# Minibinder edits against a DUF2795 domain-containing protein

Target sequence: MPEVKLSRIEAVFADLEYPVTTDQAAAELEDTTLLLADGERNLGALIERSGSDRFESAADLKSELHNVLPREAVGEPYQSEGEG

Starting binder: SKEYLRELFKSYPEGDNYFFIRNYAAEILELGSEKAYEEAEKAIKEVKKKYSSPNERSKALEEKYKEILEKYQ

Structure prediction before any mutation:
Amino acid sequence: MPEVKLSRIEAVFADLEYPVTTDQAAAELEDTTLLLADGERNLGALIERSGSDRFESAADLKSELHNVLPREAVGEPYQSEGEG
Amino acid sequence: SKEYLRELFKSYPEGDNYFFIRNYAAEILELGSEKAYEEAEKAIKEVKKKYSSPNERSKALEEKYKEILEKYQ
């Protein structure tokens, strides 16, 4: 199963054929795991949380990831250290 | 220098892009490159000096960290 760091997702998105529907992109990436400092995320599931119906380009998809990931983030990055 | 940079990253949780900045910072720390660390520290200082808006700062910093990762990864 592919595991990718946040800095590498642009190459992953570049491999899709555009335009792509949200459902198609989510299905294509359902096996891709995004590695973050505080854990893992399913990239397909993140894409499904987009408010868009489709993406015209890799840049378009990356822009939506910027919108979705903050909503998936846990609170303050530093203040979450040590919280139970 | 790595420990200093880690503390500096913890002190910059501003703007809409802080999630991306935090994660890129973690990737930078794993590089083990003193030059990458120096560029990351300089980037924080530069965006604080250049921009007064938290969102402009975080946007600019995210782009600078992506550039560092591309350069040194």

All structures and effects here come from computational prediction of the interface, not from measurement.

## Mutant 1

Problem: What does P to I at loop position 13 do?

Solution: The prediction is essentially unchanged. Neither residue holds a contact with the target, although the binder shifts and its Q73 meets target R8. The start remains the template, the best design so far.

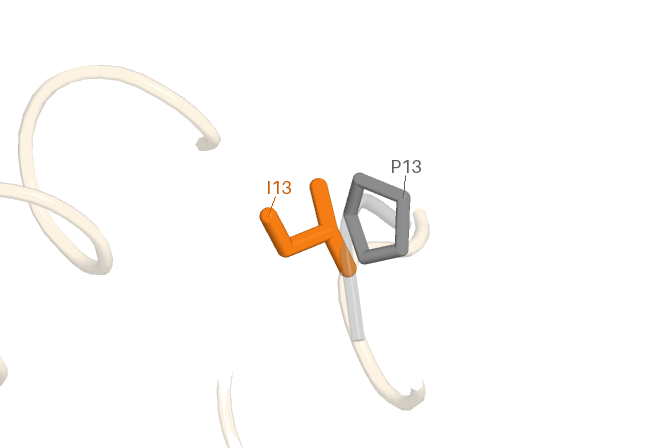
P to I at 13, old binder overlaid on the new pose, with the old side chain gray, the new orange and no target residue (otherwise blue) in range. In every panel, a dashed line is a polar contact in that particular model; the discussion ignores those that don't recur across predictions.

## Mutant 2

Problem: How does F to I at position 20, in helix 2, fare?

Solution: Computed binding goes up, and I20 joins the template. In a shifted pose, it keeps the ring's contacts with target L6 and H66 but loses target L69. A smaller hydrophobic group may fit this patch more comfortably.

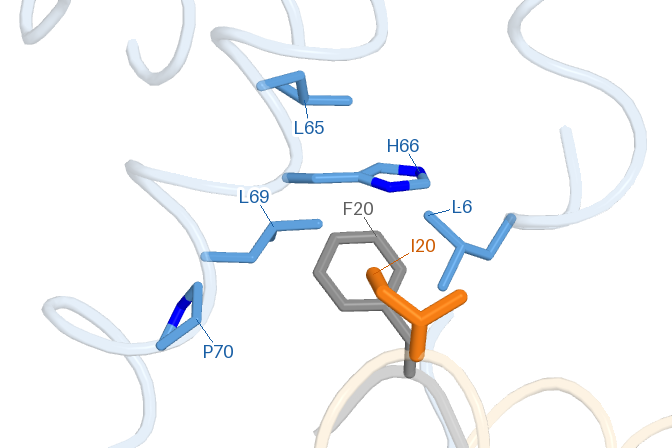
F to I at 20, with target L6, H66 and L69.

## Mutant 3

Problem: What follows from N to D at position 23, in helix 2?

Solution: The predicted effect is negative. Both residues touch target L6 and L36 and hydrogen-bond to the target's A37 backbone, and D23 adds packing against A37. The cost may come from placing a charge among leucines.

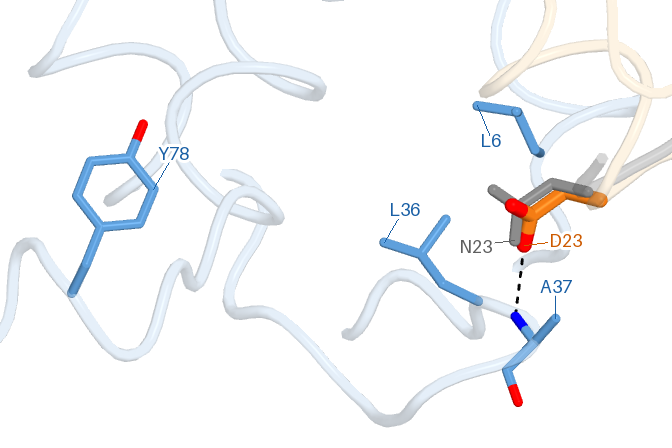
N to D at 23, with target L6, L36 and A37.

## Mutant 4

Problem: Does K to A at position 48, in helix 3, matter?

Solution: Computed binding stays about level, so the template keeps K48. Neither side chain engages the target, and contacts elsewhere are both gained and lost.

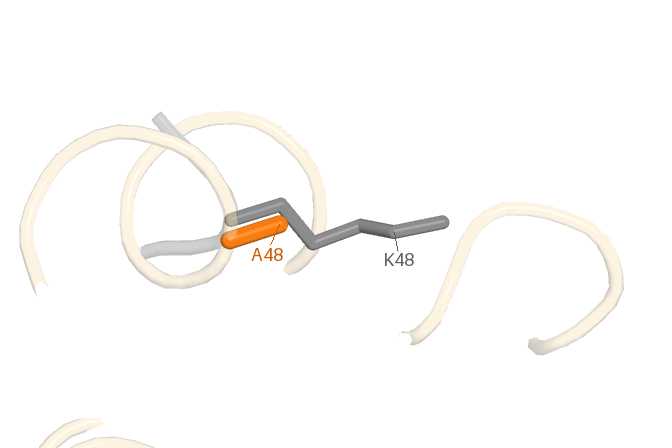
K to A at 48, old binder overlaid on the new pose, with no target residue nearby.

## Mutant 5

Problem: What happens with E to P at position 27, in helix 2?

Solution: The predicted loss is large. E27 lies against target K5 and S7, hydrogen-bonding to S7 and the backbone of L6 and S7. The mutant cannot be placed reliably, probably because proline removes those bonds and strains the helix.

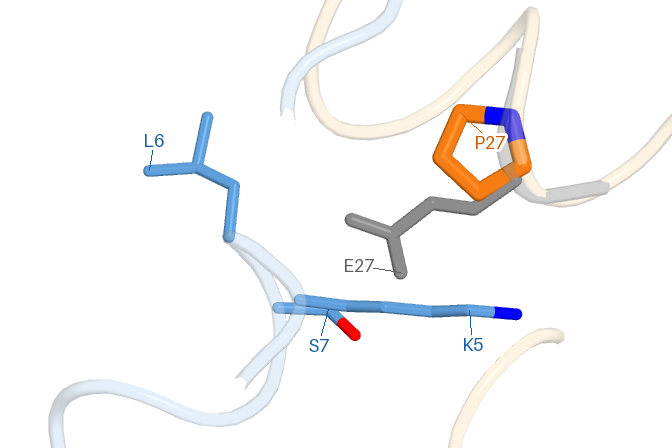
E to P at 27, overlaid on the earlier pose, with target K5, L6 and S7.

## Mutant 6

Problem: What does Y to T at position 24, in helix 2, do?

Solution: Computed binding falls sharply. Y24 rests on target L6 and S7, whereas T24 leaves the binder's placement uncertain. Threonine presumably cannot cover the same surface as the ring.

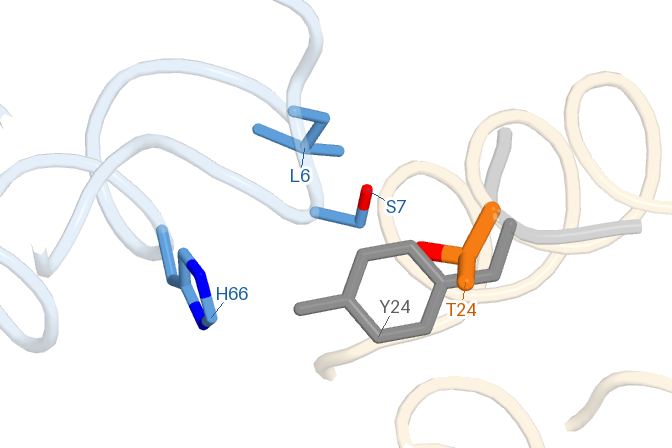
Y to T at 24, with target L6, S7 and H66.

## Mutant 7

Problem: How does Y to E at position 24 fare?

Solution: The predicted effect is strongly negative, and no dependable binding arrangement emerges. A flexible, charged side chain seems a poor substitute for a ring against target L6 and S7.

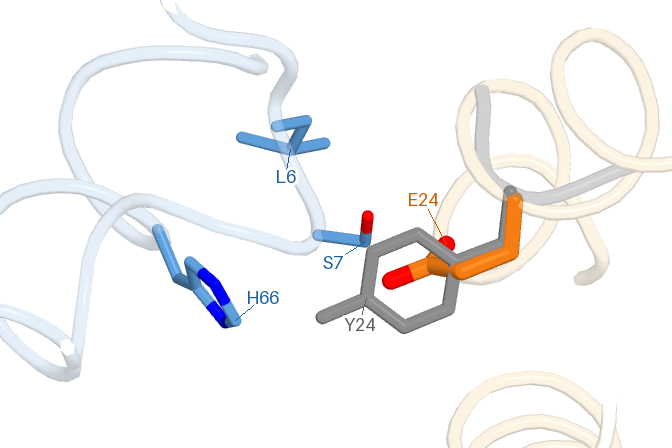
Y to E at 24, overlaid on the earlier pose, with target L6, S7 and H66.

## Mutant 8

Problem: What follows from K to F at position 66, in helix 4?

Solution: There is a predicted gain, and the template takes F66. K66 sits near the target's similarly charged K62, while F66 rests on target S7, as binder L69 now does. Reduced repulsion and added packing may both contribute.

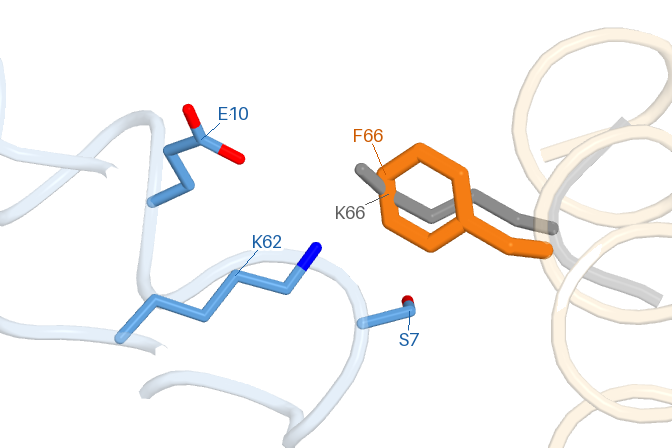
K to F at 66, with target S7, E10 and K62.

## Mutant 9

Problem: What happens with L to D at binder position 69, in helix 4?

Solution: Computed binding goes down steeply. D69 retains the contact with target S7 and adds a salt bridge to target K5, which apparently cannot make up for leucine's nonpolar surface.

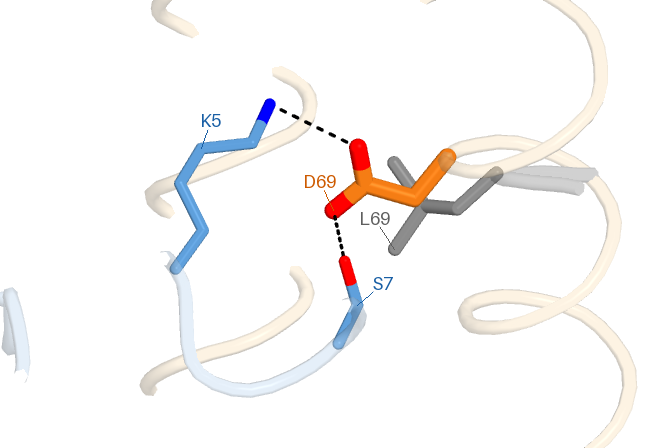
L to D at 69, with target K5 and S7.

## Mutant 10

Problem: What does I to N at position 20 do?

Solution: A large predicted loss results. N20 still touches target H66 and hydrogen-bonds to its backbone, but gives up target L6. This suggests that hydrophobic packing matters more here than a polar bond.

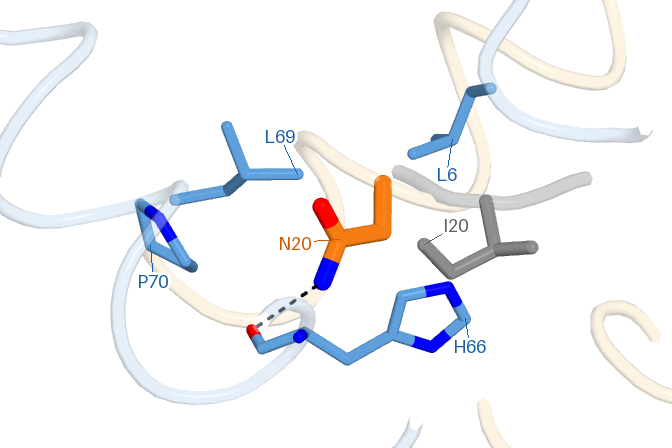
I to N at 20, with target L6 and H66.

## Mutant 11

Problem: How does Y to R at position 18, in helix 2, fare?

Solution: The predicted effect is positive, so R18 enters the template. Y18 only grazes target V74 and R18 has no lasting target partner, so the contacts leave this gain unexplained.

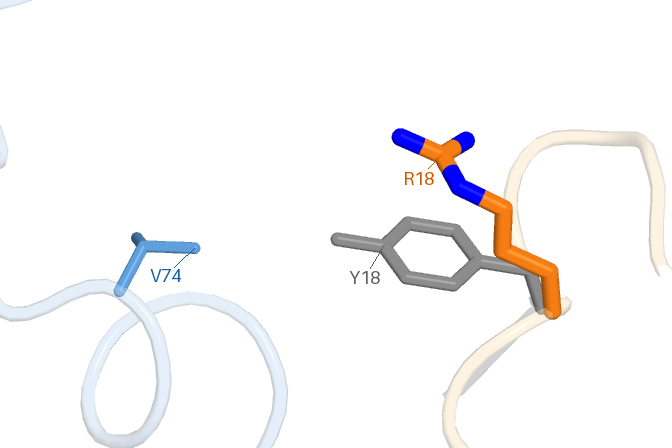
Y to R at 18, with target V74.

## Mutant 12

Problem: What follows from F to Q at position 66?

Solution: Computed binding goes down. The binder moves, exchanging packing on target S7 for a hydrogen bond to target K62. Since glutamine is also uncharged, the ring seems to offer more than relief from repulsion.

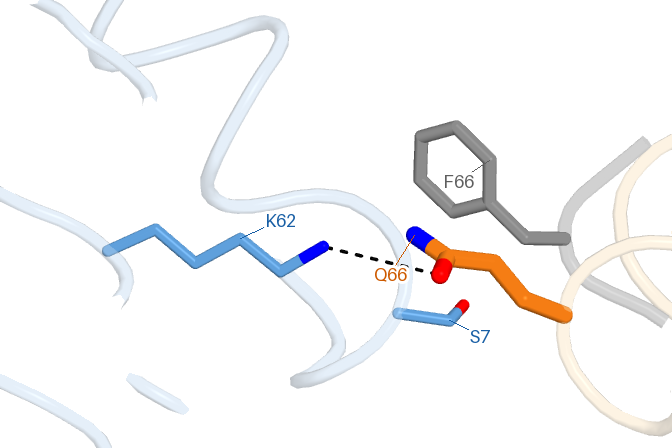
F to Q at 66, with target S7 and K62.

## Mutant 13

Problem: What happens with F to K at position 19, in helix 2?

Solution: The edit brings a predicted loss. F19 covers target L36, L69 and A73. As the binder shifts, K19 instead meets target P70 and V74 and hydrogen-bonds to the E72 backbone. Leaving the original hydrophobic patch is the likely cost.

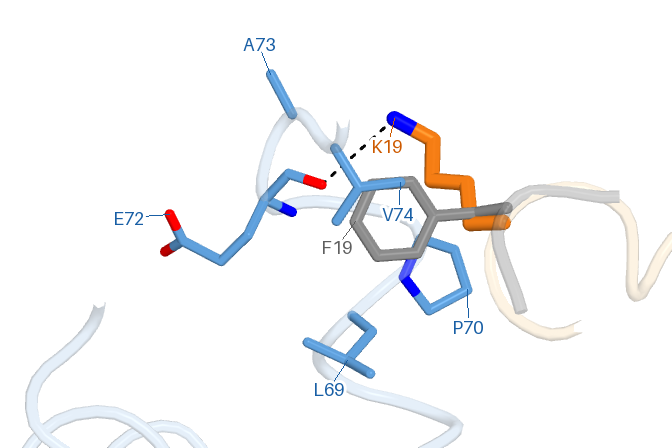
F to K at 19, old binder overlaid on the new pose, with target L69, P70, E72, A73 and V74.

## Mutant 14

Problem: What does Y to K at position 24 do?

Solution: Computed binding drops far below the template's, and the complex becomes uncertain. Lysine's slender, charged chain apparently cannot replace the ring on target L6 and S7.

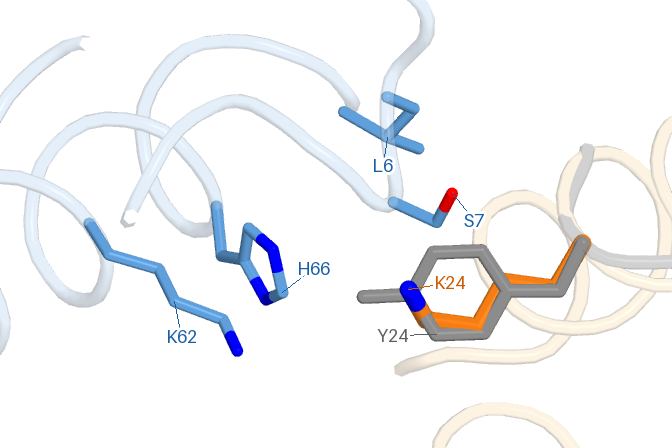
Y to K at 24, overlaid on the earlier pose, with target L6, S7 and K62.

## Mutant 15

Problem: How does F to S at position 66 fare?

Solution: The predicted effect is negative. The binder repositions, and S66 has no consistent target contact. Serine is probably too short to reach target S7 as phenylalanine does.

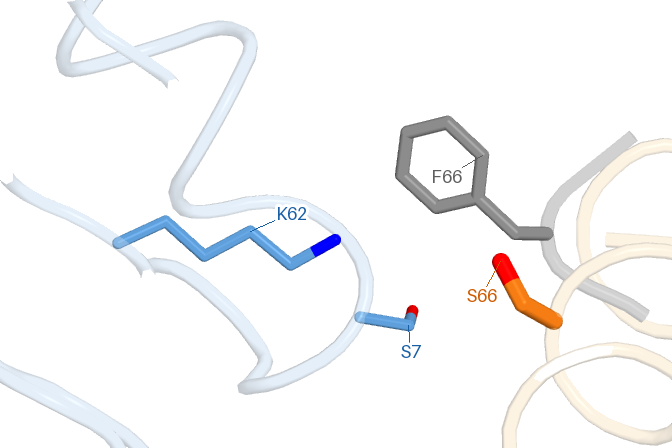
F to S at 66, with target S7 and K62.

## Mutant 16

Problem: What follows from Y to M at position 24?

Solution: The predicted loss is large. M24 loses target L6 and merely brushes S7, while binder F66 also leaves target S7. Hydrophobic character alone seems insufficient here.

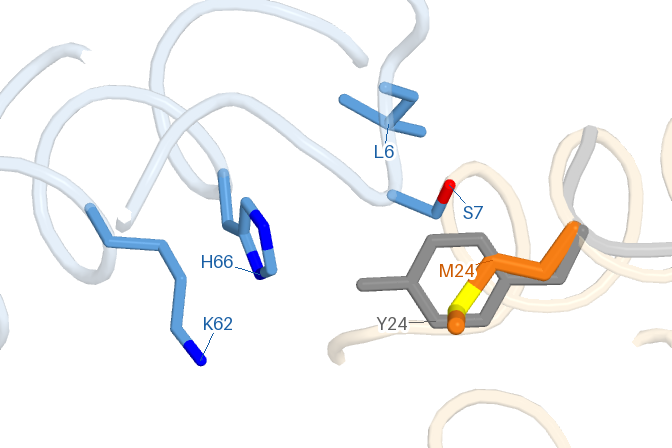
Y to M at 24, with target L6 and S7.

## Mutant 17

Problem: What happens with N to L at position 23?

Solution: Computed binding goes down sharply. L23 still touches target L6 and L36, but its side chain cannot hydrogen-bond to the target's A37 backbone. The binder shifts and its F19 leaves target L36, suggesting that this bond helps align helix 2.

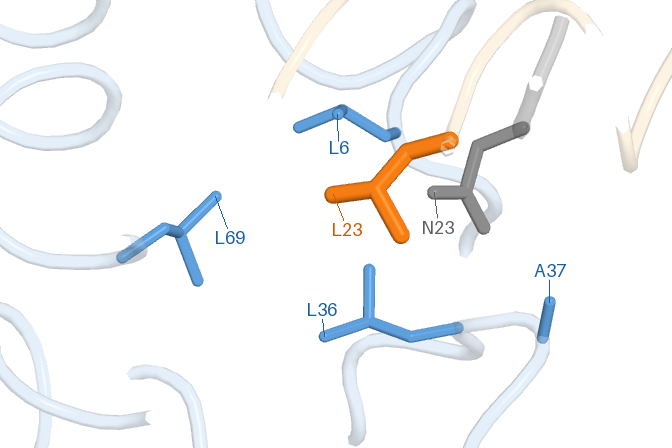
N to L at 23, with target L6, L36 and A37.

## Mutant 18

Problem: What does Y to V at position 24 do?

Solution: The predicted effect is strongly negative. In an altered pose, V24 keeps target L6 but loses S7, and binder N23 parts from target L6. Valine probably lacks the ring's reach.

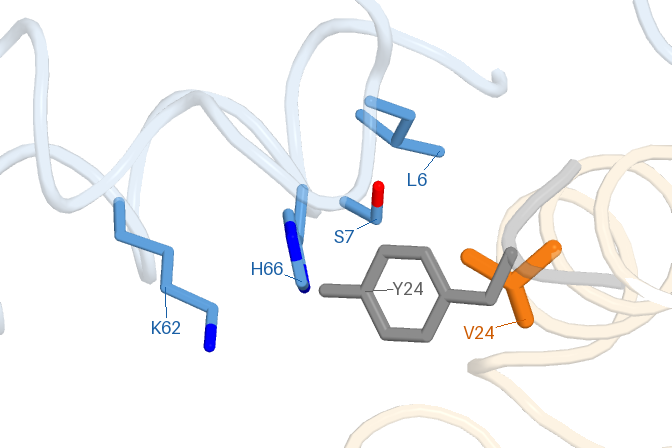
Y to V at 24, with target L6 and S7.

## Mutant 19

Problem: How does Q to E at position 73, the binder's C terminus, fare?

Solution: Computed binding goes down. A hydrogen bond to target S7 gives way to packing and a salt bridge with target R8. At a flexible chain end, that ion pair may be worth less than the bond it replaces.

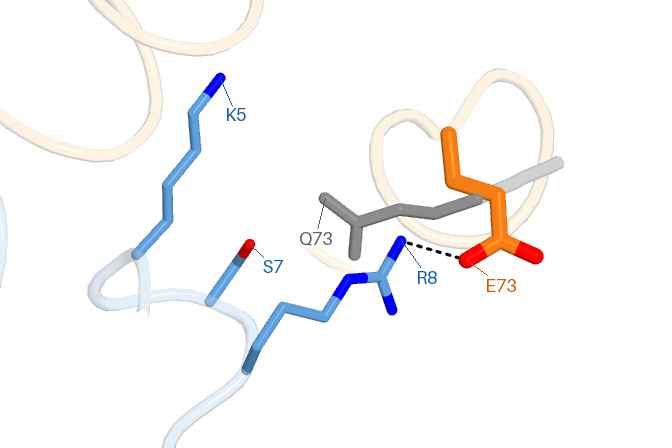
Q to E at 73, with target S7 and R8.

## What the predictions favor

The best design carries F to I at position 20, K to F at position 66 and Y to R at position 18, for a large predicted gain over the start.

Final binder: SKEYLRELFKSYPEGDNRFIIRNYAAEILELGSEKAYEEAEKAIKEVKKKYSSPNERSKALEEKYFEILEKYQ

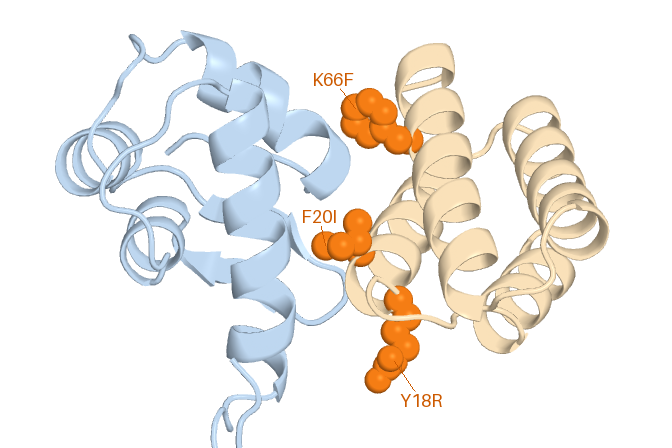
The final complex, target pale blue and binder pale orange, with side chains that differ from the start as orange spheres.

Binder helix 2 carries most of the modelled interface. The predictions favor hydrophobic F19 on target L36, L69 and A73, compact nonpolar I20 on target L6 and H66, and aromatic Y24 on target L6 and S7. Neutral N23 and acidic E27 supply hydrogen bonds to the target backbone. Binder E30 pairs with target K5 but is untested, and binder R18 is favored for no evident reason.

Around target S7, the predictions favor bulky nonpolar residues at binder positions 66 and 69 and a neutral amide at 73. They disfavor removing the ring at 24, placing proline at 27, or making 23 acidic or purely hydrophobic. They also disfavor trading nonpolar packing at 19, 20, 66 or 69 for polar groups, even when a new hydrogen bond or salt bridge forms.